Scientist: The aspartate in the Asp-Thr-Gly stretch is what stands out at this site. The target is a bacterial Peptidase A2 domain-containing protein, and that motif is the catalytic signature of aspartic peptidases. What surrounds it, and what does the first binder do there?

Target sequence: MGLFRVEIQVLPAVGDTVKTMSVLVDTGASYLALPGSLLTSLGYRPIDRQRVVFATGEAAVWDVAEVRVRLQGRERTVLAFLTPDGAPQLLGAQTLETFGLGVDPLGKRLIPVDAYLAYCS

Starting binder sequence: SSEAAAAEAVLVLFKDMMRVWAEASKAKGRPLDEEMYERFAAIRDEYLERMEREIRRAPPGEYERIIREHLEEQRRRQMELAKSQ

Predicted complex (target, then binder):
Amino acid sequence: MGLFRVEIQVLPAVGDTVKTMSVLVDTGASYLALPGSLLTSLGYRPIDRQRVVFATGEAAVWDVAEVRVRLQGRERTVLAFLTPDGAPQLLGAQTLETFGLGVDPLGKRLIPVDAYLAYCS
Amino acid sequence: SSEAAAAEAVLVLFKDMMRVWAEASKAKGRPLDEEMYERFAAIRDEYLERMEREIRRAPPGEYERIIREHLEEQRRRQMELAKSQ
């Protein structure tokens, strides 16, 4: 199934310059993935380092920031990986969940989704 | 727990895929194209699905082995794929 792009706006943490970006929707990515150089230039700082220990004992540590994003007229704060320059820019599964959106893979578009939690106790 | 292991698997496979992507892009002198990303992502999703099924059925002592083996296979296939372009 082919991936598709959507437009987002990344709001600055400092100043008033908004960055419009075209990102690939990839539900196999947990968070939004954006260039660290871009996020730093917008005034964001890492709030956490996502530590992953591989089965080989090797650890992978990536910086994470809380980033303000506008998508389809809504603004939300989401987690974003700070990626190296040249890496693809991605919109991940947790980002979509935060906006209440799912993927229509045949139509290659984002669609609203409702989450139902049934409580009987 | 198997849910925690499955969540770890998603992060591990994604991060390693991006490492392979960055290395291949550096060797080529420019980022790989979007079609190649889609193919990398398809390989990752294949191993992620398989790994999640195996983790669900396995005792906790085997999670680390399962993740490592799938990661090594994903890496090999993605590296081979990058060389073909």
């Amino acid at each position: 199934m082919g991936l598709f792009r959507v437009e987002i706006q990344v709001l600055p943490a400092v100043g008033d310059t908004v960055k419009t970006m075209s990102v690939l929707v990839d539900t196999g990515a947990s968070y939004l993935a954006l260039p660290g150089s871009l996020l730093t230039s917008l005034g964001y700082r890492p709030i956490d380092r996502q530590r992953v220990v591989f089965a080989t004992g090797e650890a992978a540590v990536w910086d994470v920031a809380e980033v303000r994003v506008r998508l389809q007229g809504r603004e939300r704060t989401v987690l974003a990986f700070l990626t190296p320059d040249g890496a693809p820019q991605l919109l991940g599964a947790q980002t979509l969940e935060t906006f209440g959106l799912g993927v229509d893979p045949l139509g290659k578009r984002l669609i609203p989704v409702d989450a139902y939690l049934a409580y009987c106790s | 727990s198997s849910e925690a292991a499955a969540a770890e698997a998603v992060l591990v496979l994604f991060k390693d895929m991006m490492r392979v992507w960055a290395e291949a892009s550096k060797a080529k002198g420019r980022p790989l194209d979007e079609e190649m990303y889609e193919r990398f992502a398809a390989i990752r999703d294949e191993y992620l699905e398989r790994m999640e099924r195996e983790i669900r059925r396995a005792p906790p002592g085997e999670y680390e082995r399962i993740i490592r083996e799938h990661l090594e296979e994903q890496r090999r296939r993605q590296m081979e794929l990058a060389k073909s372009q």

Colleague: It is Asp26 of the target, in a loop with Gly28 and Ala29. Nearby lies a greasy patch of Val52, Phe54, Trp62, Phe81 and Leu90, with a loop from Pro84 to Pro88 on one side and Leu3 and Arg5 on another. The binder is a three-helix minibinder of 85 residues. From its helix 2, Arg44 forms a salt bridge with Asp26, Tyr37 hydrogen-bonds to Asp26, and Glu34 pairs with Arg5. From helix 1, Phe14 sits on Ala29, Trp62, Phe81 and Leu90. No binding has been measured for anything we discuss; structures and effects alike are computed.

Scientist: Start with helix 1 of the binder: Asp16 to Leu. What does Asp16 do beforehand?

Colleague: It has no lasting contact with the target. The mutant is predicted to bind about as well as the starting design, so the working design stays unchanged. Leu16 now rests on the target's Phe54, and the binder's Arg19 gains a salt bridge with Glu58. The contacts don't say why these gains bring no predicted benefit.

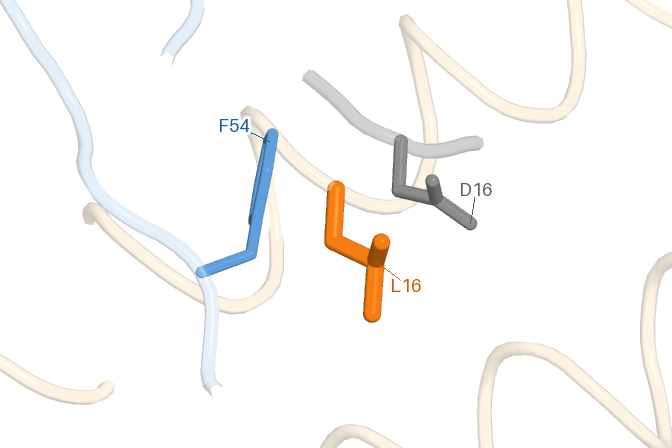
Asp16 to Leu beside the target's Phe54, with the old side chain in gray, the new one in orange and target residues in blue. Only one of the repeated predictions is pictured each time, with dashes for its possible hydrogen bonds; some don't hold up in repeat predictions, and the text doesn't count them.

Scientist: Now a pair: Val12 to Met in helix 1 and Arg44 to Asn in helix 2. Arg44 holds Asp26 and lies against Gly28, while Val12 only grazes Phe54.

Colleague: This mutant is predicted to bind much more weakly, and the working design is kept. The model gives no reliable placement, so there are no new contacts to read. Asn has no charge to offer Asp26, which probably matters, though the two mutations aren't separated.

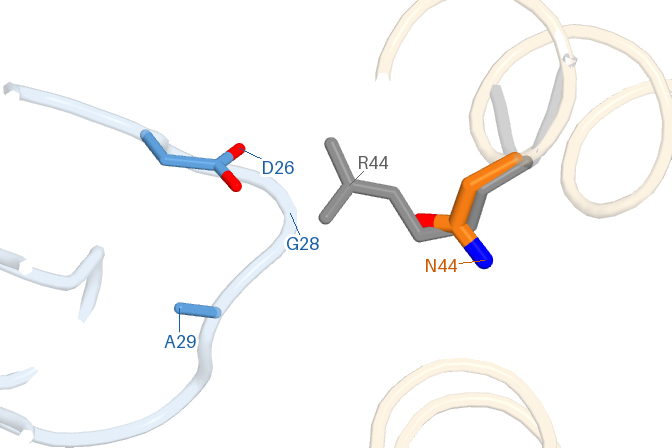
Arg44 to Asn, laid onto the earlier design's pose, with the target's Asp26, Gly28 and Ala29.

Scientist: What about four at once: Glu8 to Ala, Phe14 to His, Glu34 to Ile and Arg44 to Lys?

Colleague: Glu8 touches nothing steadily. Phe14 covers Ala29, Trp62, Phe81 and Leu90; Glu34 pairs with Arg5 and lies on Leu24; Arg44 pairs with Asp26. Together the mutations are expected to hurt badly, and the working design doesn't change. Again the binder can't be placed with confidence. Swapping Phe14 for the more polar His may suit the greasy patch poorly, but any of the three contacting positions could be to blame.

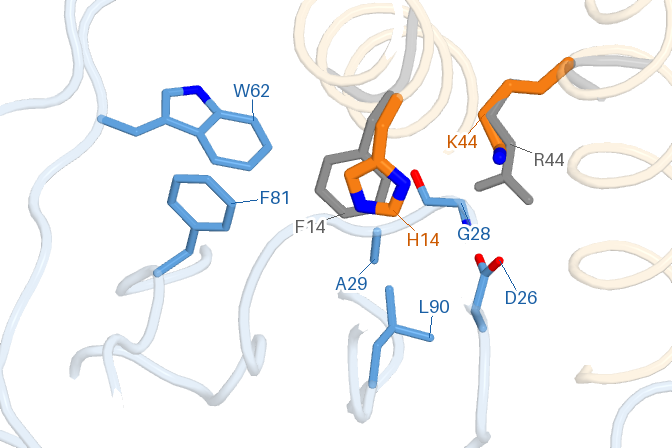
Phe14 to His and Arg44 to Lys, laid onto the earlier design's pose, with the target's Asp26, Gly28, Ala29, Trp62, Phe81 and Leu90.

Scientist: Next, Leu11 to Gln, Tyr37 to Val, Ala41 to Lys and Glu64 to Ile. Leu11 packs against Val52, and Tyr37 reaches Leu3, Leu24, Pro88 and Leu90 as well as hydrogen-bonding to Asp26. Ala41 and Glu64 do little.

Colleague: The mutant is predicted to bind far worse, so it isn't carried forward. No dependable pose comes out of the model. Val is smaller than Tyr and can't make its hydrogen bond to Asp26, a plausible part of the loss. The group doesn't let us assign shares.

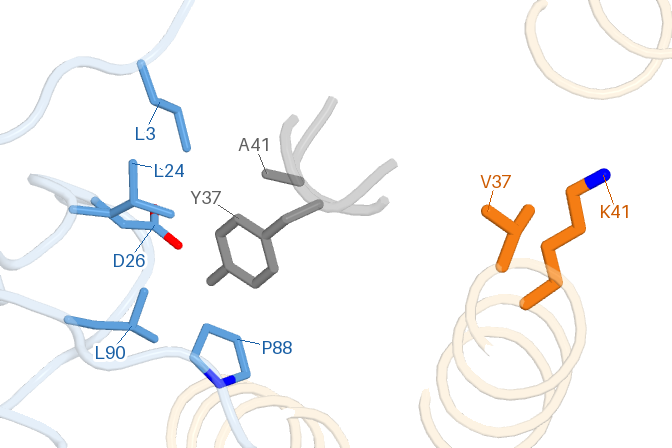
Tyr37 to Val and Ala41 to Lys, laid onto the earlier design's pose, with the target's Leu3, Leu24, Asp26, Pro88 and Leu90.

Scientist: And Val10 to Ser, Phe14 to Met, Arg19 to Leu and Glu64 to Asp?

Colleague: Val10 brushes Gly28 and Ser30, Arg19 brushes Glu58, and Glu64 is free; Phe14 is the one with broad contact. This mutant is predicted to bind more weakly, a plain loss rather than a collapse, and the working design stands. Met14 keeps only Ala29, letting go of Trp62, Phe81 and Leu90. Leu19 has no steady partner, and Asp64 just reaches Ala55 and Thr56. The lost aromatic contact at 14 is a likely contributor, not a proven one.

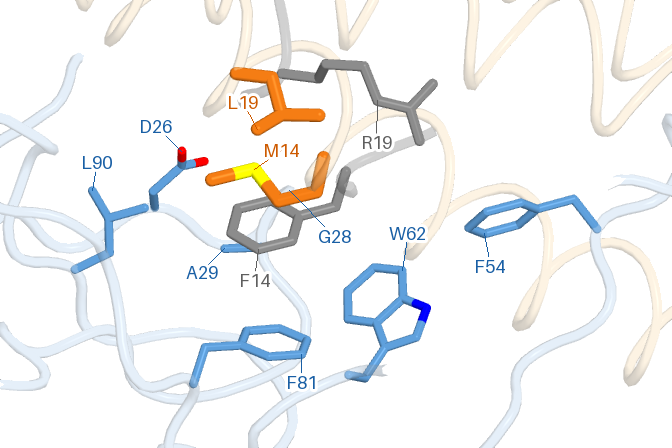
Phe14 to Met and Arg19 to Leu, with the target's Asp26, Gly28, Ala29, Phe54, Trp62, Phe81 and Leu90.

Scientist: Suppose position 14 stays aromatic: Phe14 to Tyr, together with Glu8 to Asp, Glu34 to Arg and Ala41 to Tyr.

Colleague: Phe14 and Glu34 carry the contacts here, on the greasy patch and on Arg5; Glu8 and Ala41 contribute little. The mutant is expected to bind much more weakly, and the working design remains. Its pose is too uncertain to interpret. Arg34 would put a positive charge where Glu34 faced the target's Arg5, so repulsion is one reasonable suspect among the four changes.

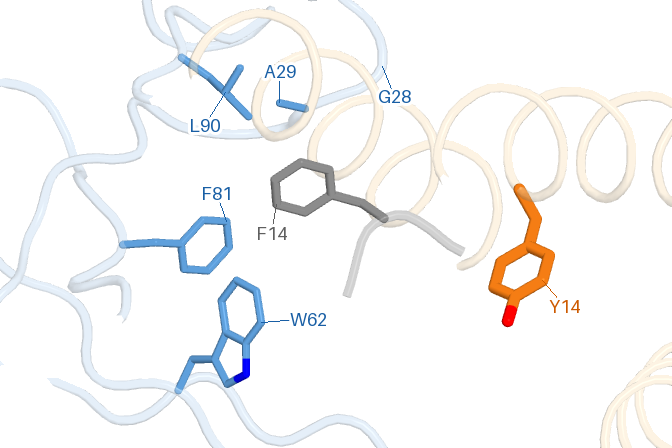
Phe14 to Tyr, laid onto the earlier design's pose, with the target's Gly28, Ala29, Trp62, Phe81 and Leu90.

Scientist: A single mutation, then: Arg19 to His, in helix 1. Arg19 only skims Glu58.

Colleague: This one is predicted to bind better, and it becomes the working design. His19 lies on Phe54 and hydrogen-bonds to Glu58. The binder also shifts a little: Asp16 now hydrogen-bonds to the backbone of Ala55, and Arg75 in helix 3 reaches Thr56. His probably suits the spot because its flat ring can meet Phe54 while its polar atoms serve Glu58.

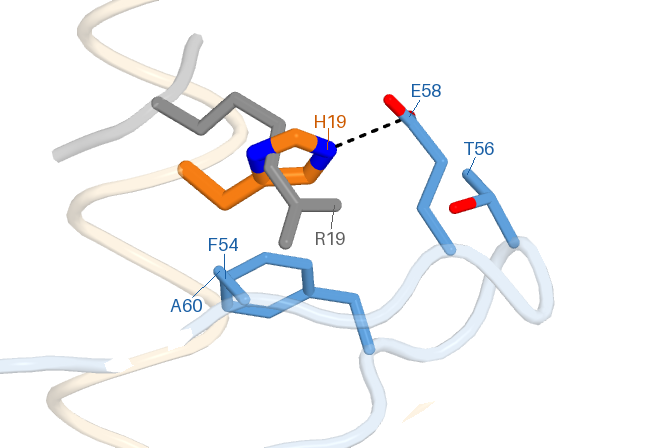
Arg19 to His, with the target's Phe54, Thr56, Glu58 and Ala60.

Scientist: On that new background, take Pro31 to Ser in the loop after helix 1, with Arg44 to Lys. Pro31 sits on Gly86, and Arg44 still holds Asp26.

Colleague: The pair is predicted to bind far more weakly, so the His19 design stays. Ser31 and Lys44 both end up without steady contacts, and the pose moves. Met18 gains Leu90, Trp21 gains the backbone of Gly86 and Ala22 gains Pro84, but His19 loses Glu58, Asp16 loses Ala55 and Arg75 loses Thr56. Lys keeps the positive charge yet not the salt bridge, so charge alone seems insufficient at 44, with Ser31 a possible accomplice.

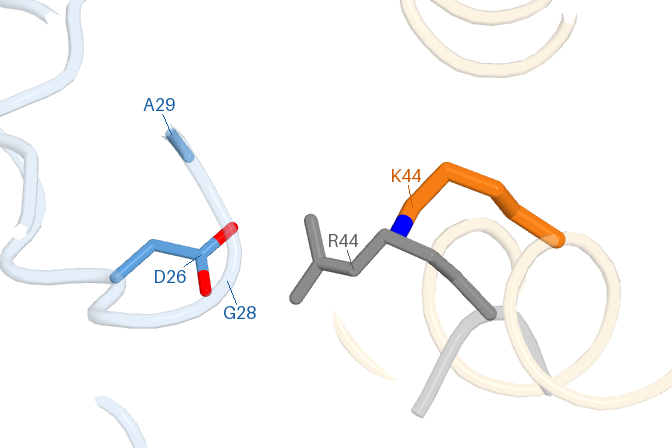
Arg44 to Lys, with the target's Asp26, Gly28 and Ala29.

Scientist: How about Leu11 to Ile, Phe14 to Ile, His19 to Asn and Glu38 to Gln?

Colleague: In the working design Leu11 just grazes Ser30 and Phe81, Phe14 covers its patch, His19 serves Phe54 and Glu58, and Glu38 hydrogen-bonds to the backbone of Leu3. The mutant is expected to hurt binding severely and is dropped. Ile11 settles on Phe81, but Ile14 reaches only Ala29 and Ser30, Asn19 merely brushes Pro84, and Gln38 has only slight contacts near Leu3. Ile lacks the broad aromatic face of Phe, which may explain part of the fall.

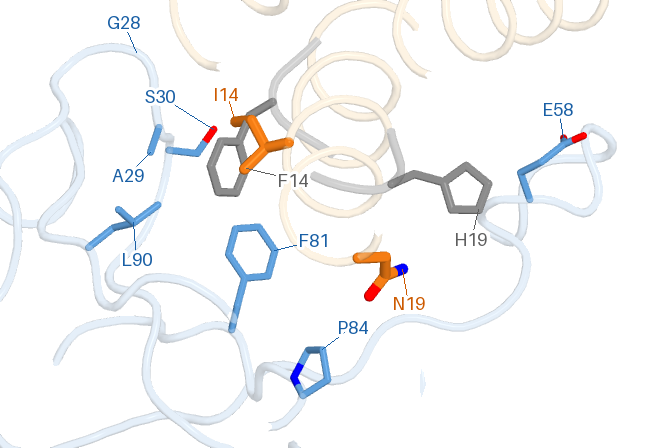
Phe14 to Ile and His19 to Asn, with the target's Gly28, Ala29, Ser30, Glu58, Phe81, Pro84 and Leu90.

Scientist: Then Phe14 to Asn with Lys15 to Arg. Lys15 hydrogen-bonds to Gln50 and lies along Val52, Trp62 and Phe81.

Colleague: Binding is predicted to be much weaker, and the working design is unchanged. Arg15 reproduces all of the Lys contacts. Asn14 hydrogen-bonds to the backbone of Gly28 and touches Ala29, but leaves Trp62, Phe81 and Leu90. That makes the small, polar Asn the likelier culprit, though the pair was never split.

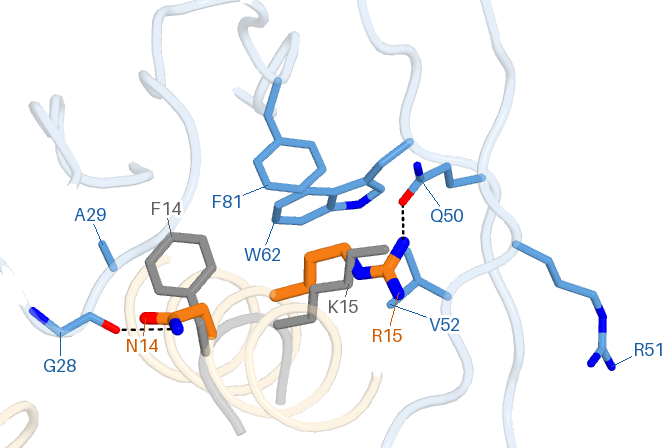
Lys15 to Arg and Phe14 to Asn, with the target's Gly28, Ala29, Gln50, Arg51, Val52, Trp62 and Phe81.

Scientist: Another group: Asp16 to Asn, Met18 to Tyr, His19 to Ile and, in helix 3, Glu72 to Pro. Met18 packs on Trp62 and Pro88; Glu72 barely meets Ala55.

Colleague: The mutant is predicted to bind much worse, so it goes no further. Yet Tyr18 touches Trp62, Thr83, Ala87 and Pro88 and hydrogen-bonds to the backbone of Pro88, Ile19 covers Phe54 and Trp62, and Pro72 meets Ala55. What disappears is polar: Asp16's bond to Ala55 and His19's to Glu58. Those losses may weigh more than the added packing, but four changes leave that open.

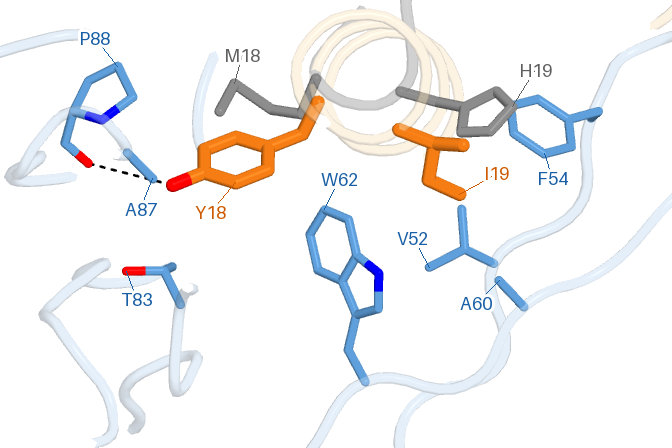
Met18 to Tyr and His19 to Ile, with the target's Val52, Phe54, Ala60, Trp62, Thr83, Ala87 and Pro88.

Scientist: Back to the contact with Asp26, alone this time: Arg44 to His.

Colleague: Arg44 has its salt bridge to Asp26 and its packing on Gly28 to lose. This lone mutation is predicted to bind far more weakly, and the working design keeps Arg44. No trustworthy pose emerges, so the new contacts are unknown. His is shorter and less reliably charged than Arg, a likely handicap opposite an aspartate.

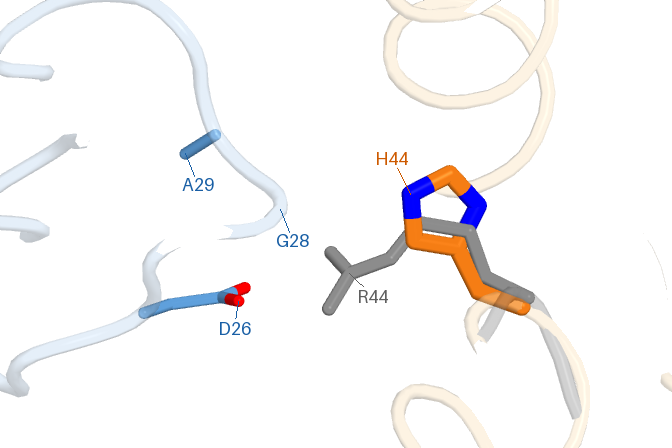
Arg44 to His, laid onto the earlier design's pose, with the target's Asp26, Gly28 and Ala29.

Scientist: And Met18 to Tyr again, now with just Leu71 to Ala? Leu71, in helix 3, only brushes Ala55.

Colleague: It is expected to hurt a great deal, and the mutant is set aside. Tyr18 makes more contacts than Met18 did, adding Thr83, Ala87, Leu90 and a hydrogen bond to the backbone of Pro88. Ala71 still brushes Ala55, while Tyr37 loses its packing on Asp26. The contacts don't account for so large a loss.

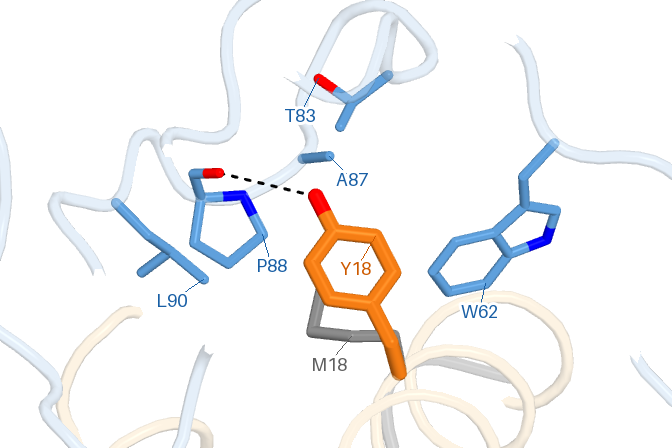
Met18 to Tyr, with the target's Trp62, Thr83, Ala87, Pro88 and Leu90.

Scientist: Now Glu38 to Ile in helix 2 and Glu72 to Arg in helix 3. Glu38 packs on Leu3 and hydrogen-bonds to its backbone.

Colleague: The pair is predicted to bind more tightly, and both mutations enter the working design. Ile38 gives up the hydrogen bond but stays packed on Leu3. Arg72 grazes Ala55 as Glu72 did, and nearby Arg68 now hydrogen-bonds to the backbones of Val53 and Phe54. A greasy side chain against Leu3 is a sensible match, but the credit can't be divided.

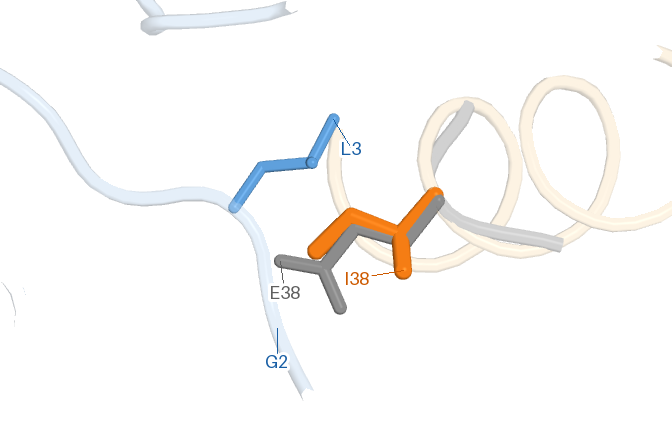
Glu38 to Ile, with the target's Gly2 and Leu3.

Scientist: With those in place, try Lys15 to Phe, Ala22 to Leu, Gly61 to Glu and Leu71 to Glu. Lys15 spans Gln50, Val52, Trp62 and Phe81, Leu71 now packs on Ala55, and Ala22 and Gly61 are idle.

Colleague: This mutant is predicted to bind better, and all four mutations are carried forward. Phe15 covers Gln50, Val52, Phe54, Trp62 and Phe81. Leu22 finds Pro84, Gly86 and Ala87; Glu71 packs on Phe54 and Ala55 and hydrogen-bonds to Ala55's backbone; Glu61 stays idle. Asp16 and His19 lose their hydrogen bonds, so the gain comes at some cost. Added greasy contact from 15 and 22 probably helps, without proof of either one's share.

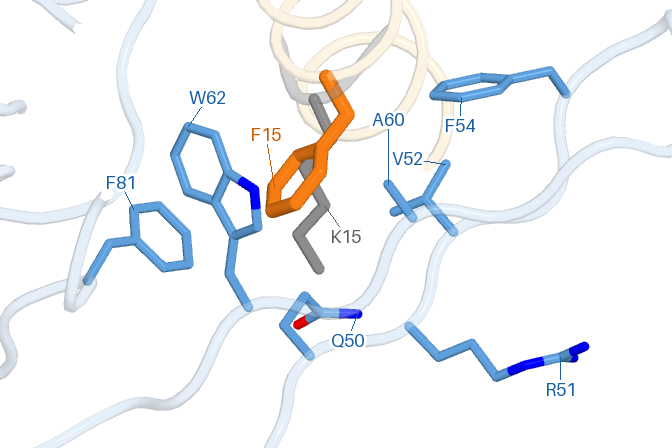
Lys15 to Phe, with the target's Gln50, Arg51, Val52, Phe54, Ala60, Trp62 and Phe81.

Scientist: Does the length of the acid at 71 matter? Glu71 to Asp, on its own.

Colleague: The predictions show no real difference, so Glu71 stays. Asp71 keeps the hydrogen bond to the backbone of Ala55 and the packing there, but no longer reaches Phe54; Arg75 picks up Thr56. The shared acid group may be what counts most.

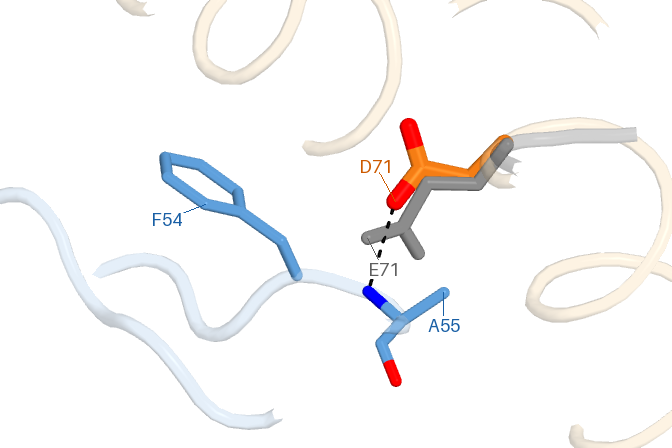
Glu71 to Asp, with the target's Phe54 and Ala55.

Scientist: And Phe15 to Tyr, also alone, with Phe15 lying across Gln50, Val52, Phe54, Trp62 and Phe81?

Colleague: It is predicted to bind more weakly, and Phe15 remains. Tyr15 touches exactly the same five residues, so the contacts don't show the difference. The extra hydroxyl may be unwelcome in such greasy surroundings.

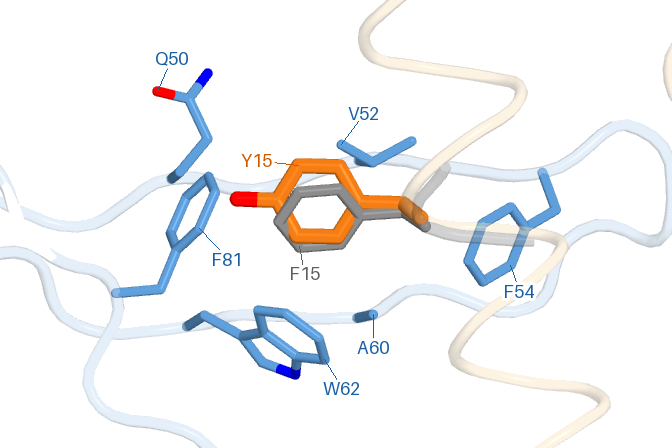
Phe15 to Tyr, with the target's Gln50, Val52, Phe54, Ala60, Trp62 and Phe81.

Scientist: So which design is best overall?

Colleague: The one carrying His19, Ile38, Arg72, Phe15, Leu22, Glu61 and Glu71. It is predicted to bind much more tightly than the starting design.

Final binder sequence: SSEAAAAEAVLVLFFDMMHVWLEASKAKGRPLDEEMYIRFAAIRDEYLERMEREIRRAPPEEYERIIREHEREQRRRQMELAKSQ

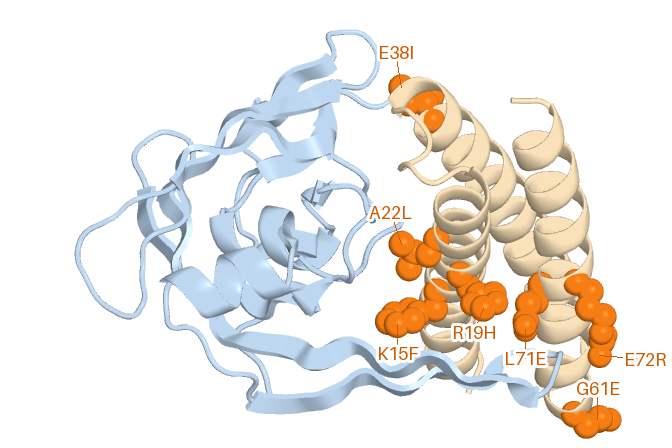
The whole final complex, with the target in pale blue, the binder in pale orange and the side chains that differ from the start as orange spheres.

Scientist: What does this target want from a binder, then?

Colleague: The predictions favor a positive charge on Asp26, and specifically Arg44: His alone is much worse, and Asn and Lys fall in losing pairs. Beside it, Tyr37 and Glu34, facing Arg5, look worth keeping, though they were changed only within groups.

The greasy patch of Trp62, Phe81 and Leu90 favors Phe14; His, Met, Tyr, Ile and Asn all sit in losing mutants, never alone. Phe15 covers the neighboring Val52 and Phe54, and there Tyr is the weaker choice on its own. At 19, His beats Arg by itself, next to Phe54 and Glu58.

Around the edges, the evidence is softer. Ile38 on Leu3 and Leu22 on the Pro84 to Ala87 loop arrived in winning groups, as did Glu71, where Asp does about as well. Met18 looks safer than Tyr, which adds contacts yet appears in two heavy losses. So avoid weakening the grip on Asp26, avoid polar or smaller side chains at 14, and don't take a longer list of contacts as a promise of tighter predicted binding.